# Shaping a minibinder against an antibiotic biosynthesis monooxygenase

The surface covered on this target, an antibiotic biosynthesis monooxygenase from Paracoccaceae, ran from a helical flank across a proline-bearing loop to the exposed edge of a β-sheet. Its middle was largely nonpolar, with charged side chains around the rim.

Target sequence: MHFIVNHLPIRADADWPEMARRFGDFAAGLKVSRPGVTSALLLRAGEEEAIVIVGYADLATLKDVSSNVAAPWFAENIRPYLSGPAARSVGEMLAGFA

Starting 84-residue minibinder: SKERSRELQSKGMELYEEMEKKGGVNMWNMELYPSNLSKEDLKKFIAEFEELAKFKPESIREKVRKQQLKEHAEELKKELKEMQ

Co-folded model of the target and the binder:
């Protein structure tokens, strides 16, 4: 199981309820259409910071979903809220539950 | 401070957006496509990435950002070396 962790700088004037609604609709769609996506979370980490965590059953699903599904959606729906580029990390889950 | 953090994020956005306009990065997954950039643009972006990476990080996000900037500068240097 692998996770992508994105630290997103968020504009001071961002509409957090609308951003969260957009993400929630997307995550609900992923849960139905892409069973290899094991989790999708949007966290408010501060007034101007979000953390997005997406879990994947395997690397093949990670590559397919991130490039073919998430990228076009992100560009239209979340990018307008950003005040800076994503700071991105990818990790394999070695312990815990999701 | 908030002003410092906002300035760092704004400068990062300007840099990555400029590269994106030239087809050099996918900003959703932060992957670079250095082969799409001219030799002149590679030299320019390397210098800009290295300059932007000089800050002292004050948070986990900033540590991740600094490392990302360094790694991206190295990817561009690798491509530039292969062109020479």
């Amino acid at each position: 199981m692998h996770f992508i962790v994105n630290h997103l700088p968020i504009r001071a004037d961002a509409d957090w309820p609308e951003m969260a609604r957009r993400f929630g609709d997307f995550a609900a769609g992923l849960k139905v259409s892409r069973p290899g996506v094991t989790s999708a979370l949007l966290l408010r980490a501060g007034e101007e910071e979000a953390i997005v965590i997406v879990g994947y059953a395997d690397l093949a699903t990670l590559k397919d979903v991130s490039s073919n599904v998430a990228a076009p959606w992100f560009a239209e729906n979340i990018r307008p809220y950003l005040s800076g580029p994503a700071a991105r990390s990818v990790g394999e889950m070695l312990a815990g539950f999701a | 401070s908030k002003e410092r953090s906002r300035e760092l994020q704004s400068k990062g956005m300007e840099l990555y957006e400029e590269m994106e306009k030239k087809g050099g990065v996918n900003m959703w997954n932060m992957e670079l496509y250095p082969s799409n950039l001219s030799k002149e643009d590679l030299k320019k972006f390397i210098a800009e990435f290295e300059e932007l990476a000089k800050f002292k990080p004050e948070s986990i996000r900033e540590k991740v950002r600094k490392q990302q900037l360094k790694e991206h500068a190295e990817e561009l240097k690798k491509e530039l070396k292969e062109m020479q």

The binder's first helix lay across target P9 and the L82–P85 loop, a binder loop reached target A71 and F74, and the third helix met the sheet around target H7, A87 and R88. All structures and outcomes here were computed, not measured at the bench. Each mutant of the binder was compared with the parent, the best design at that point, and a mutation was carried forward only where stated.

## 1. W28G

W28, in the binder's loop, rested against target A71 and F74. The W28G form was predicted to perform far worse than the parent. It could not be placed reliably on the target, so its contacts were unknown. In this parent, the loop probably depended on the indole's bulk, or on a backbone stiffer than glycine's.

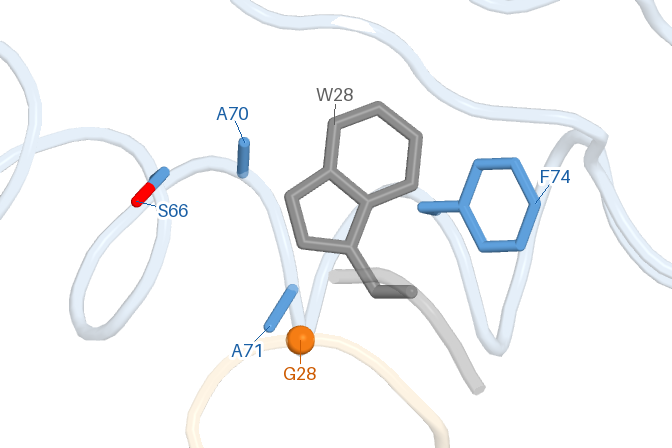
W28G laid onto the parent's pose, with the old side chain gray, the new residue orange and target S66, A70, A71 and F74 blue. Dashes in these pictures mark polar contacts in a single prediction; the discussion ignores those that don't recur across predictions.

## 2. E17Y

E17, on the first helix, formed a salt bridge with target R79. With E17Y, the target was expected to be held more weakly. The tyrosine only grazed R79, and binder R65 lost touch with target A87. A neutral ring was presumably a poor substitute for a carboxylate opposite arginine.

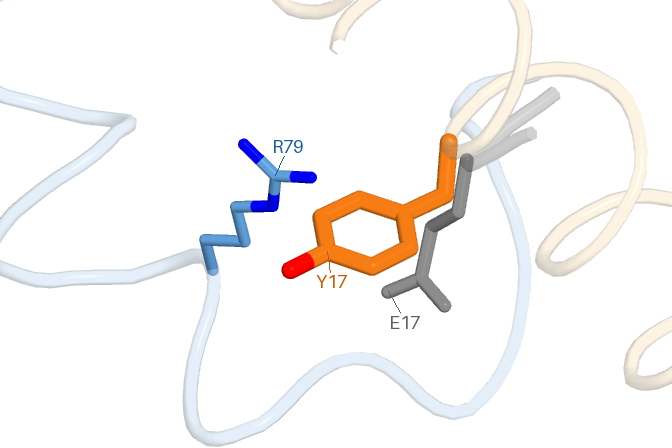
E17Y beside target R79.

## 3. R6N

R6, early in the first helix, paired with target E48. R6N was expected to weaken binding. The asparagine found no lasting partner, binder K2 switched from target E47 to E48, and binder M30 met target R88. Asparagine likely lacked the reach and charge needed, leaving one lysine to serve both acids.

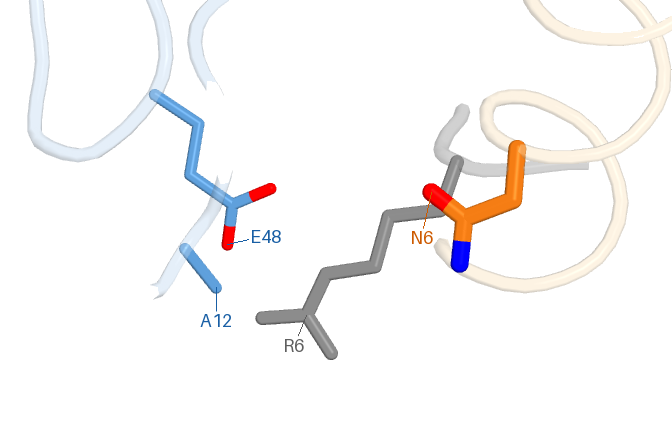
R6N with target A12 and E48.

## 4. Y16F

Y16, on the first helix, lay against target P85. The Y16F variant bound worse in the prediction. Phenylalanine kept the proline contact, and binder R61 gained one with target P9. The missing hydroxyl apparently mattered, but the contacts did not show why.

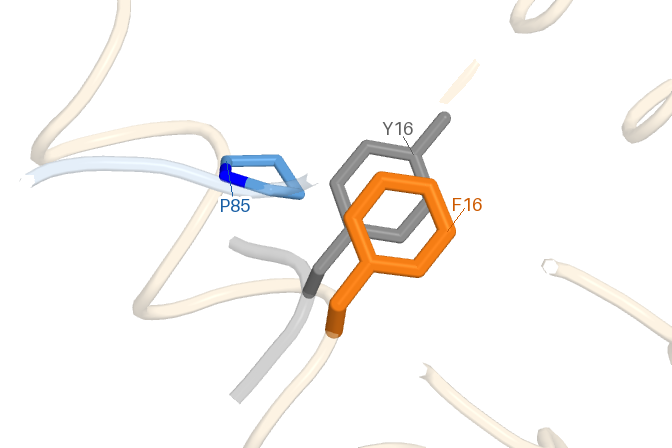
Y16F beside target P85.

## 5. Q9M

Binder Q9, on the first helix, touched target P9. The Q9M form was computed to fare worse than the parent. Methionine still met P9. Binder M27, V64 and Q68 picked up target R79, H7 and A87 respectively, while binder R65 lost A87. These shifts gave no clear explanation, though a long nonpolar chain may have suited the spot poorly.

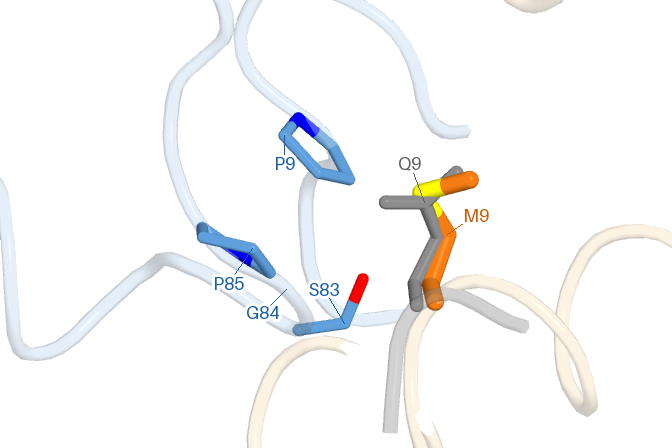
Q9M with target P9, S83, G84 and P85.

## 6. Q9N

Q9N shortened the same glutamine, next to target P9, by one methylene. The modelled hold on the target became tighter, and this mutant became the parent. Asparagine kept the P9 contact and added none. Taken with the methionine result, this suggested that a compact polar residue fitted best, perhaps because it had less flexibility to lose on binding.

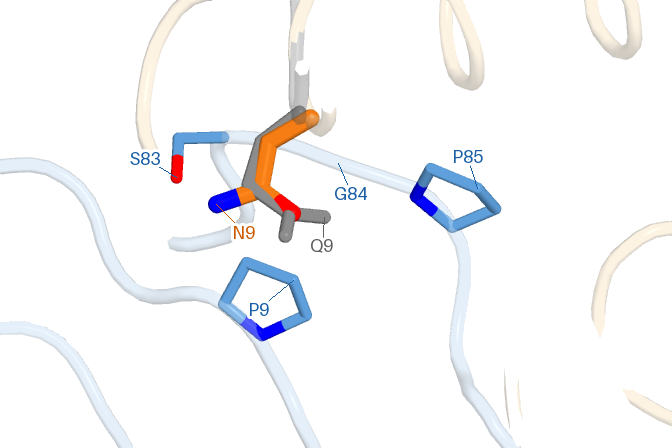
Q9N with target P9, S83, G84 and P85.

## 7. W28G

In the Q9N parent, the loop's W28 touched target A71, F74, A75 and R79. W28G was expected to weaken binding severely. Again no dependable binding arrangement emerged, suggesting that this parent also relied on tryptophan to seat its loop against the helical flank.

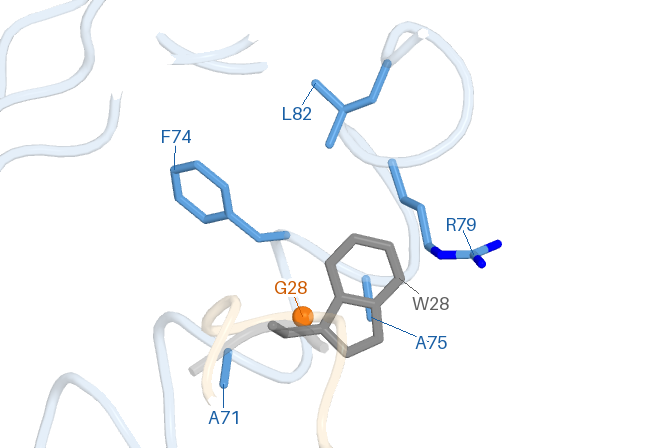
W28G with target A71, F74, A75, R79 and L82.

## 8. V64E

V64, on the third helix, sat against target A87. The V64E variant was predicted to bind far worse. Glutamate merely brushed target A87 and S89, although binder N9 gained target G84 and binder M27 settled against target R79. The likely cost was replacing a snug nonpolar contact with a charge that had no partner.

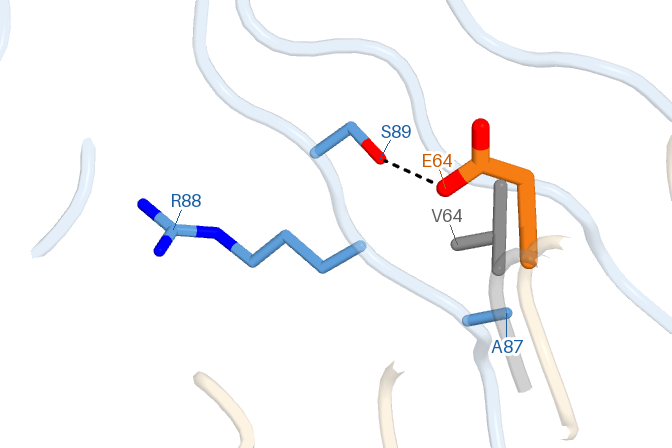
V64E with target A87, R88 and S89.

## 9. K78E

K78, farther along the third helix, had no persistent contact with the target. The K78E form performed on a par with the parent in the calculation. Glutamate also stayed clear of the interface, which probably explained why reversing the charge mattered so little.

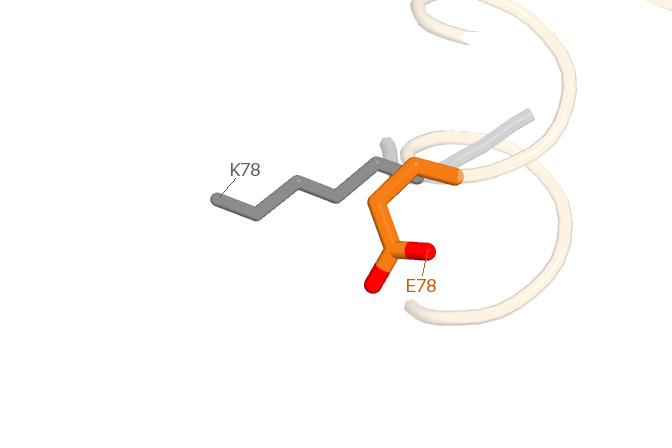
K78E, with no target residue near enough to draw.

## 10. M27F

M27, in the binder's loop, skimmed target R79 and P85. With M27F, the target was expected to be held about equally tightly. The ring made fuller contact with both residues, yet that brought no evident benefit, and the contacts alone did not explain why.

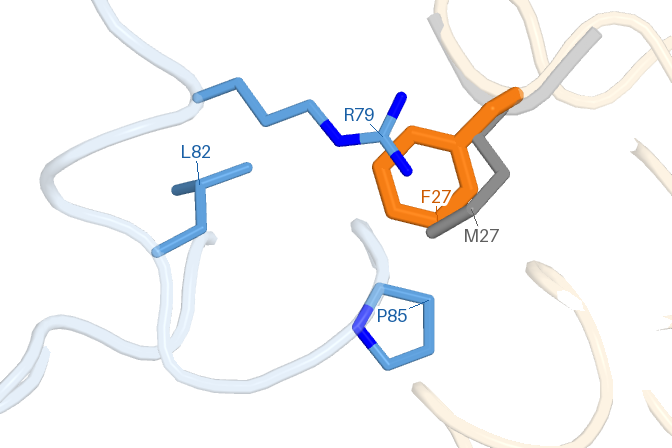
M27F with target R79, L82 and P85.

## 11. V64Y

V64Y put a large aromatic residue where the third helix's valine met target A87. The mutation was predicted to weaken binding. Tyrosine leaned on target H7 instead of A87. As with glutamate, the close fit to alanine was lost, suggesting that the site preferred a small hydrophobic side chain.

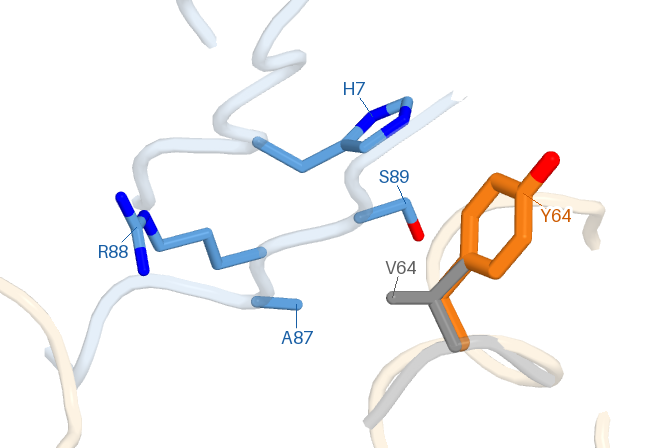
V64Y with target H7, A87, R88 and S89.

## 12. R65F

R65, on the third helix, lay against target P85 and hydrogen-bonded to its backbone. The R65F variant was computed to bind better, making Q9N+R65F the parent. Phenylalanine gave up the hydrogen bond but stayed on P85. Aromatic rings sit well against proline, and this one probably also avoided the cost of stripping water from arginine.

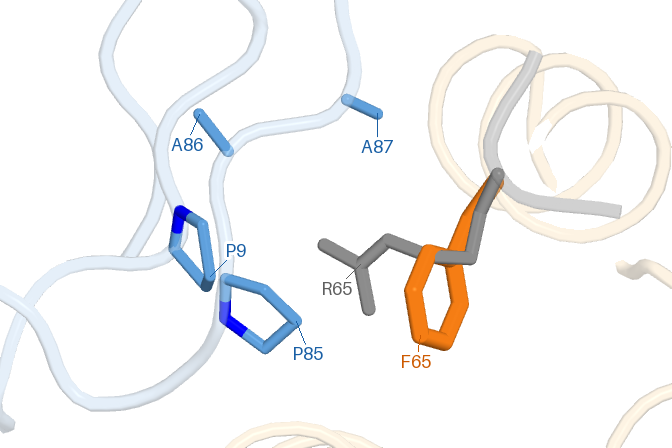
R65F with target P9, P85, A86 and A87.

## 13. R61L

R61, on the third helix, rested on target H7 and E49. The R61L form was predicted to be roughly level with the parent. Leucine kept both contacts and added target P9. The arginine therefore seemed to contribute mainly surface contact, despite the opposite charge nearby.

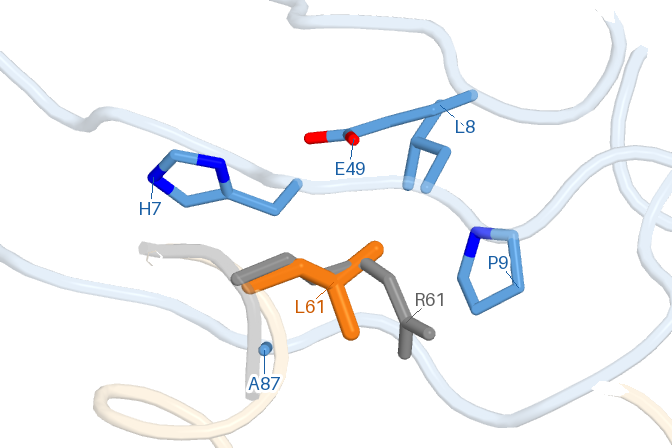
R61L with target H7, L8, P9, E49 and A87.

## 14. G12L

G12, on the first helix, made only glancing contact with target P85. With G12L, the modelled grip on the target loosened. Leucine reached P85, as did binder M13, and binder F65 gained target A86 and A87. The added contacts did not account for the decline, though extra bulk may have crowded the side chains around the proline.

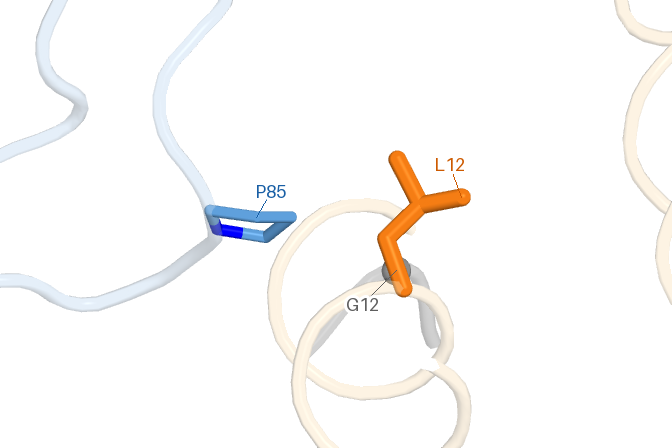
G12L beside target P85.

## 15. R61N

R61N placed a short amide where the third helix's arginine touched target H7 and E49. It was expected to leave binding much as it was. Asparagine retained both neighbours, and binder F65 gained target A87. With charged, nonpolar and neutral polar residues faring alike, the position appeared permissive.

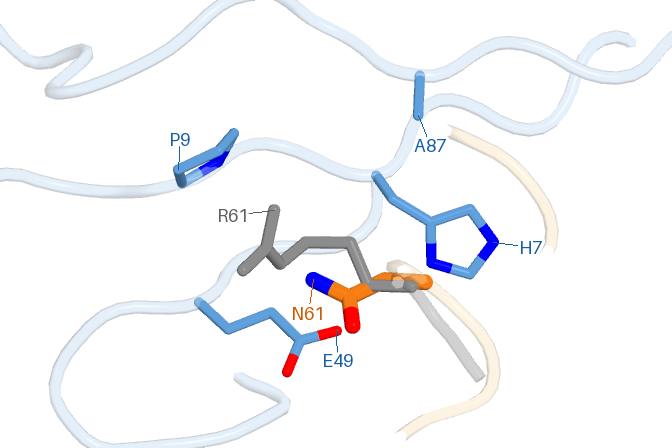
R61N with target H7, P9, E49 and A87.

## 16. M13L

M13, on the first helix, lay along target L82 and G84. The M13L variant bound worse in the prediction. Leucine kept G84 but lost L82. Methionine's longer, unbranched chain probably followed the target's loop in a way that leucine could not.

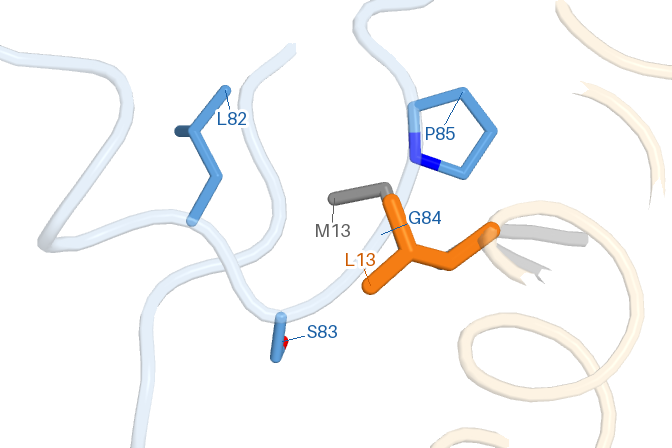
M13L with target L82, S83, G84 and P85.

## 17. V64E

In the Q9N+R65F parent, V64 on the third helix touched target H7 and A87. The V64E form was computed to perform worse than this parent. Glutamate hydrogen-bonded to target S89, but the valine's contacts disappeared, as did the backbone hydrogen bond from binder N29 to target R88. The new polar bond apparently could not repay those losses.

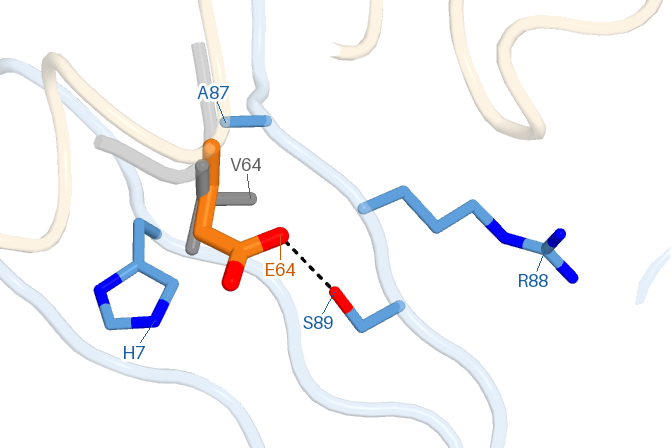
V64E with target H7, A87, R88 and S89.

## 18. W28G

In the same parent, the loop's W28 lay against target A70, A71 and F74. With W28G, the target was predicted to be held more tightly, and the mutation was kept. Glycine only brushed target A71, F74 and A75, while binder N29 gained target A71 and binder M13 regained target P85.

This parent differed from that of mutant 7 only by R65F, so the reversal traced to that mutation. Perhaps F65 secured the interface well enough that the loop could do without the indole and settle differently, although the contacts did not establish a mechanism.

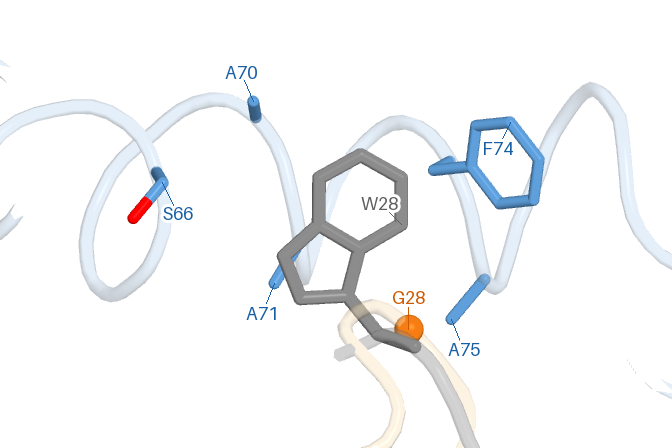
W28G with target S66, A70, A71, F74 and A75.

## The resulting design

The best design was Q9N+W28G+R65F. It was predicted to bind far better than the start, and its interface was modelled with confidence.

Final sequence: SKERSRELNSKGMELYEEMEKKGGVNMGNMELYPSNLSKEDLKKFIAEFEELAKFKPESIREKVFKQQLKEHAEELKKELKEMQ

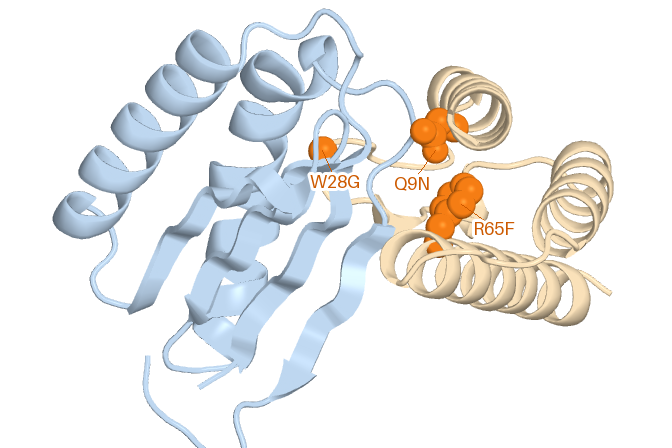
The whole final complex, with the target pale blue, the binder pale orange and the changes from the start as orange spheres.

## What this target wants from a binder

The predictions favored a close nonpolar fit around the target's L82–P85 loop, supplied by a flexible methionine at binder position 13, tyrosine at 16 and phenylalanine at 65. Nearby they favored small residues: asparagine at 9 against target P9, glycine at 12, and valine at 64 against target H7 and A87.

At the rim they favored complementary charges, with binder K2 and R6 facing target E47 and E48, and binder E17 and E20 facing target R79. Of these binder positions, only 6 and 17 were mutated. The best design also retained backbone-directed hydrogen bonds from binder N29 to target R88 and from binder Q68 to target A86 and R88, though neither binder residue was varied. Binder positions 27, 61 and 78 tolerated the substitutions tried.

On the binder, the predictions argued against removing the charge at 6 or 17, placing an acid or a large ring at 64, using methionine at 9 or leucine at 12 or 13, and dropping the hydroxyl at 16. Position 28 depended on its setting: tryptophan was strongly favored while 65 was arginine, and glycine was favored only once 65 was phenylalanine.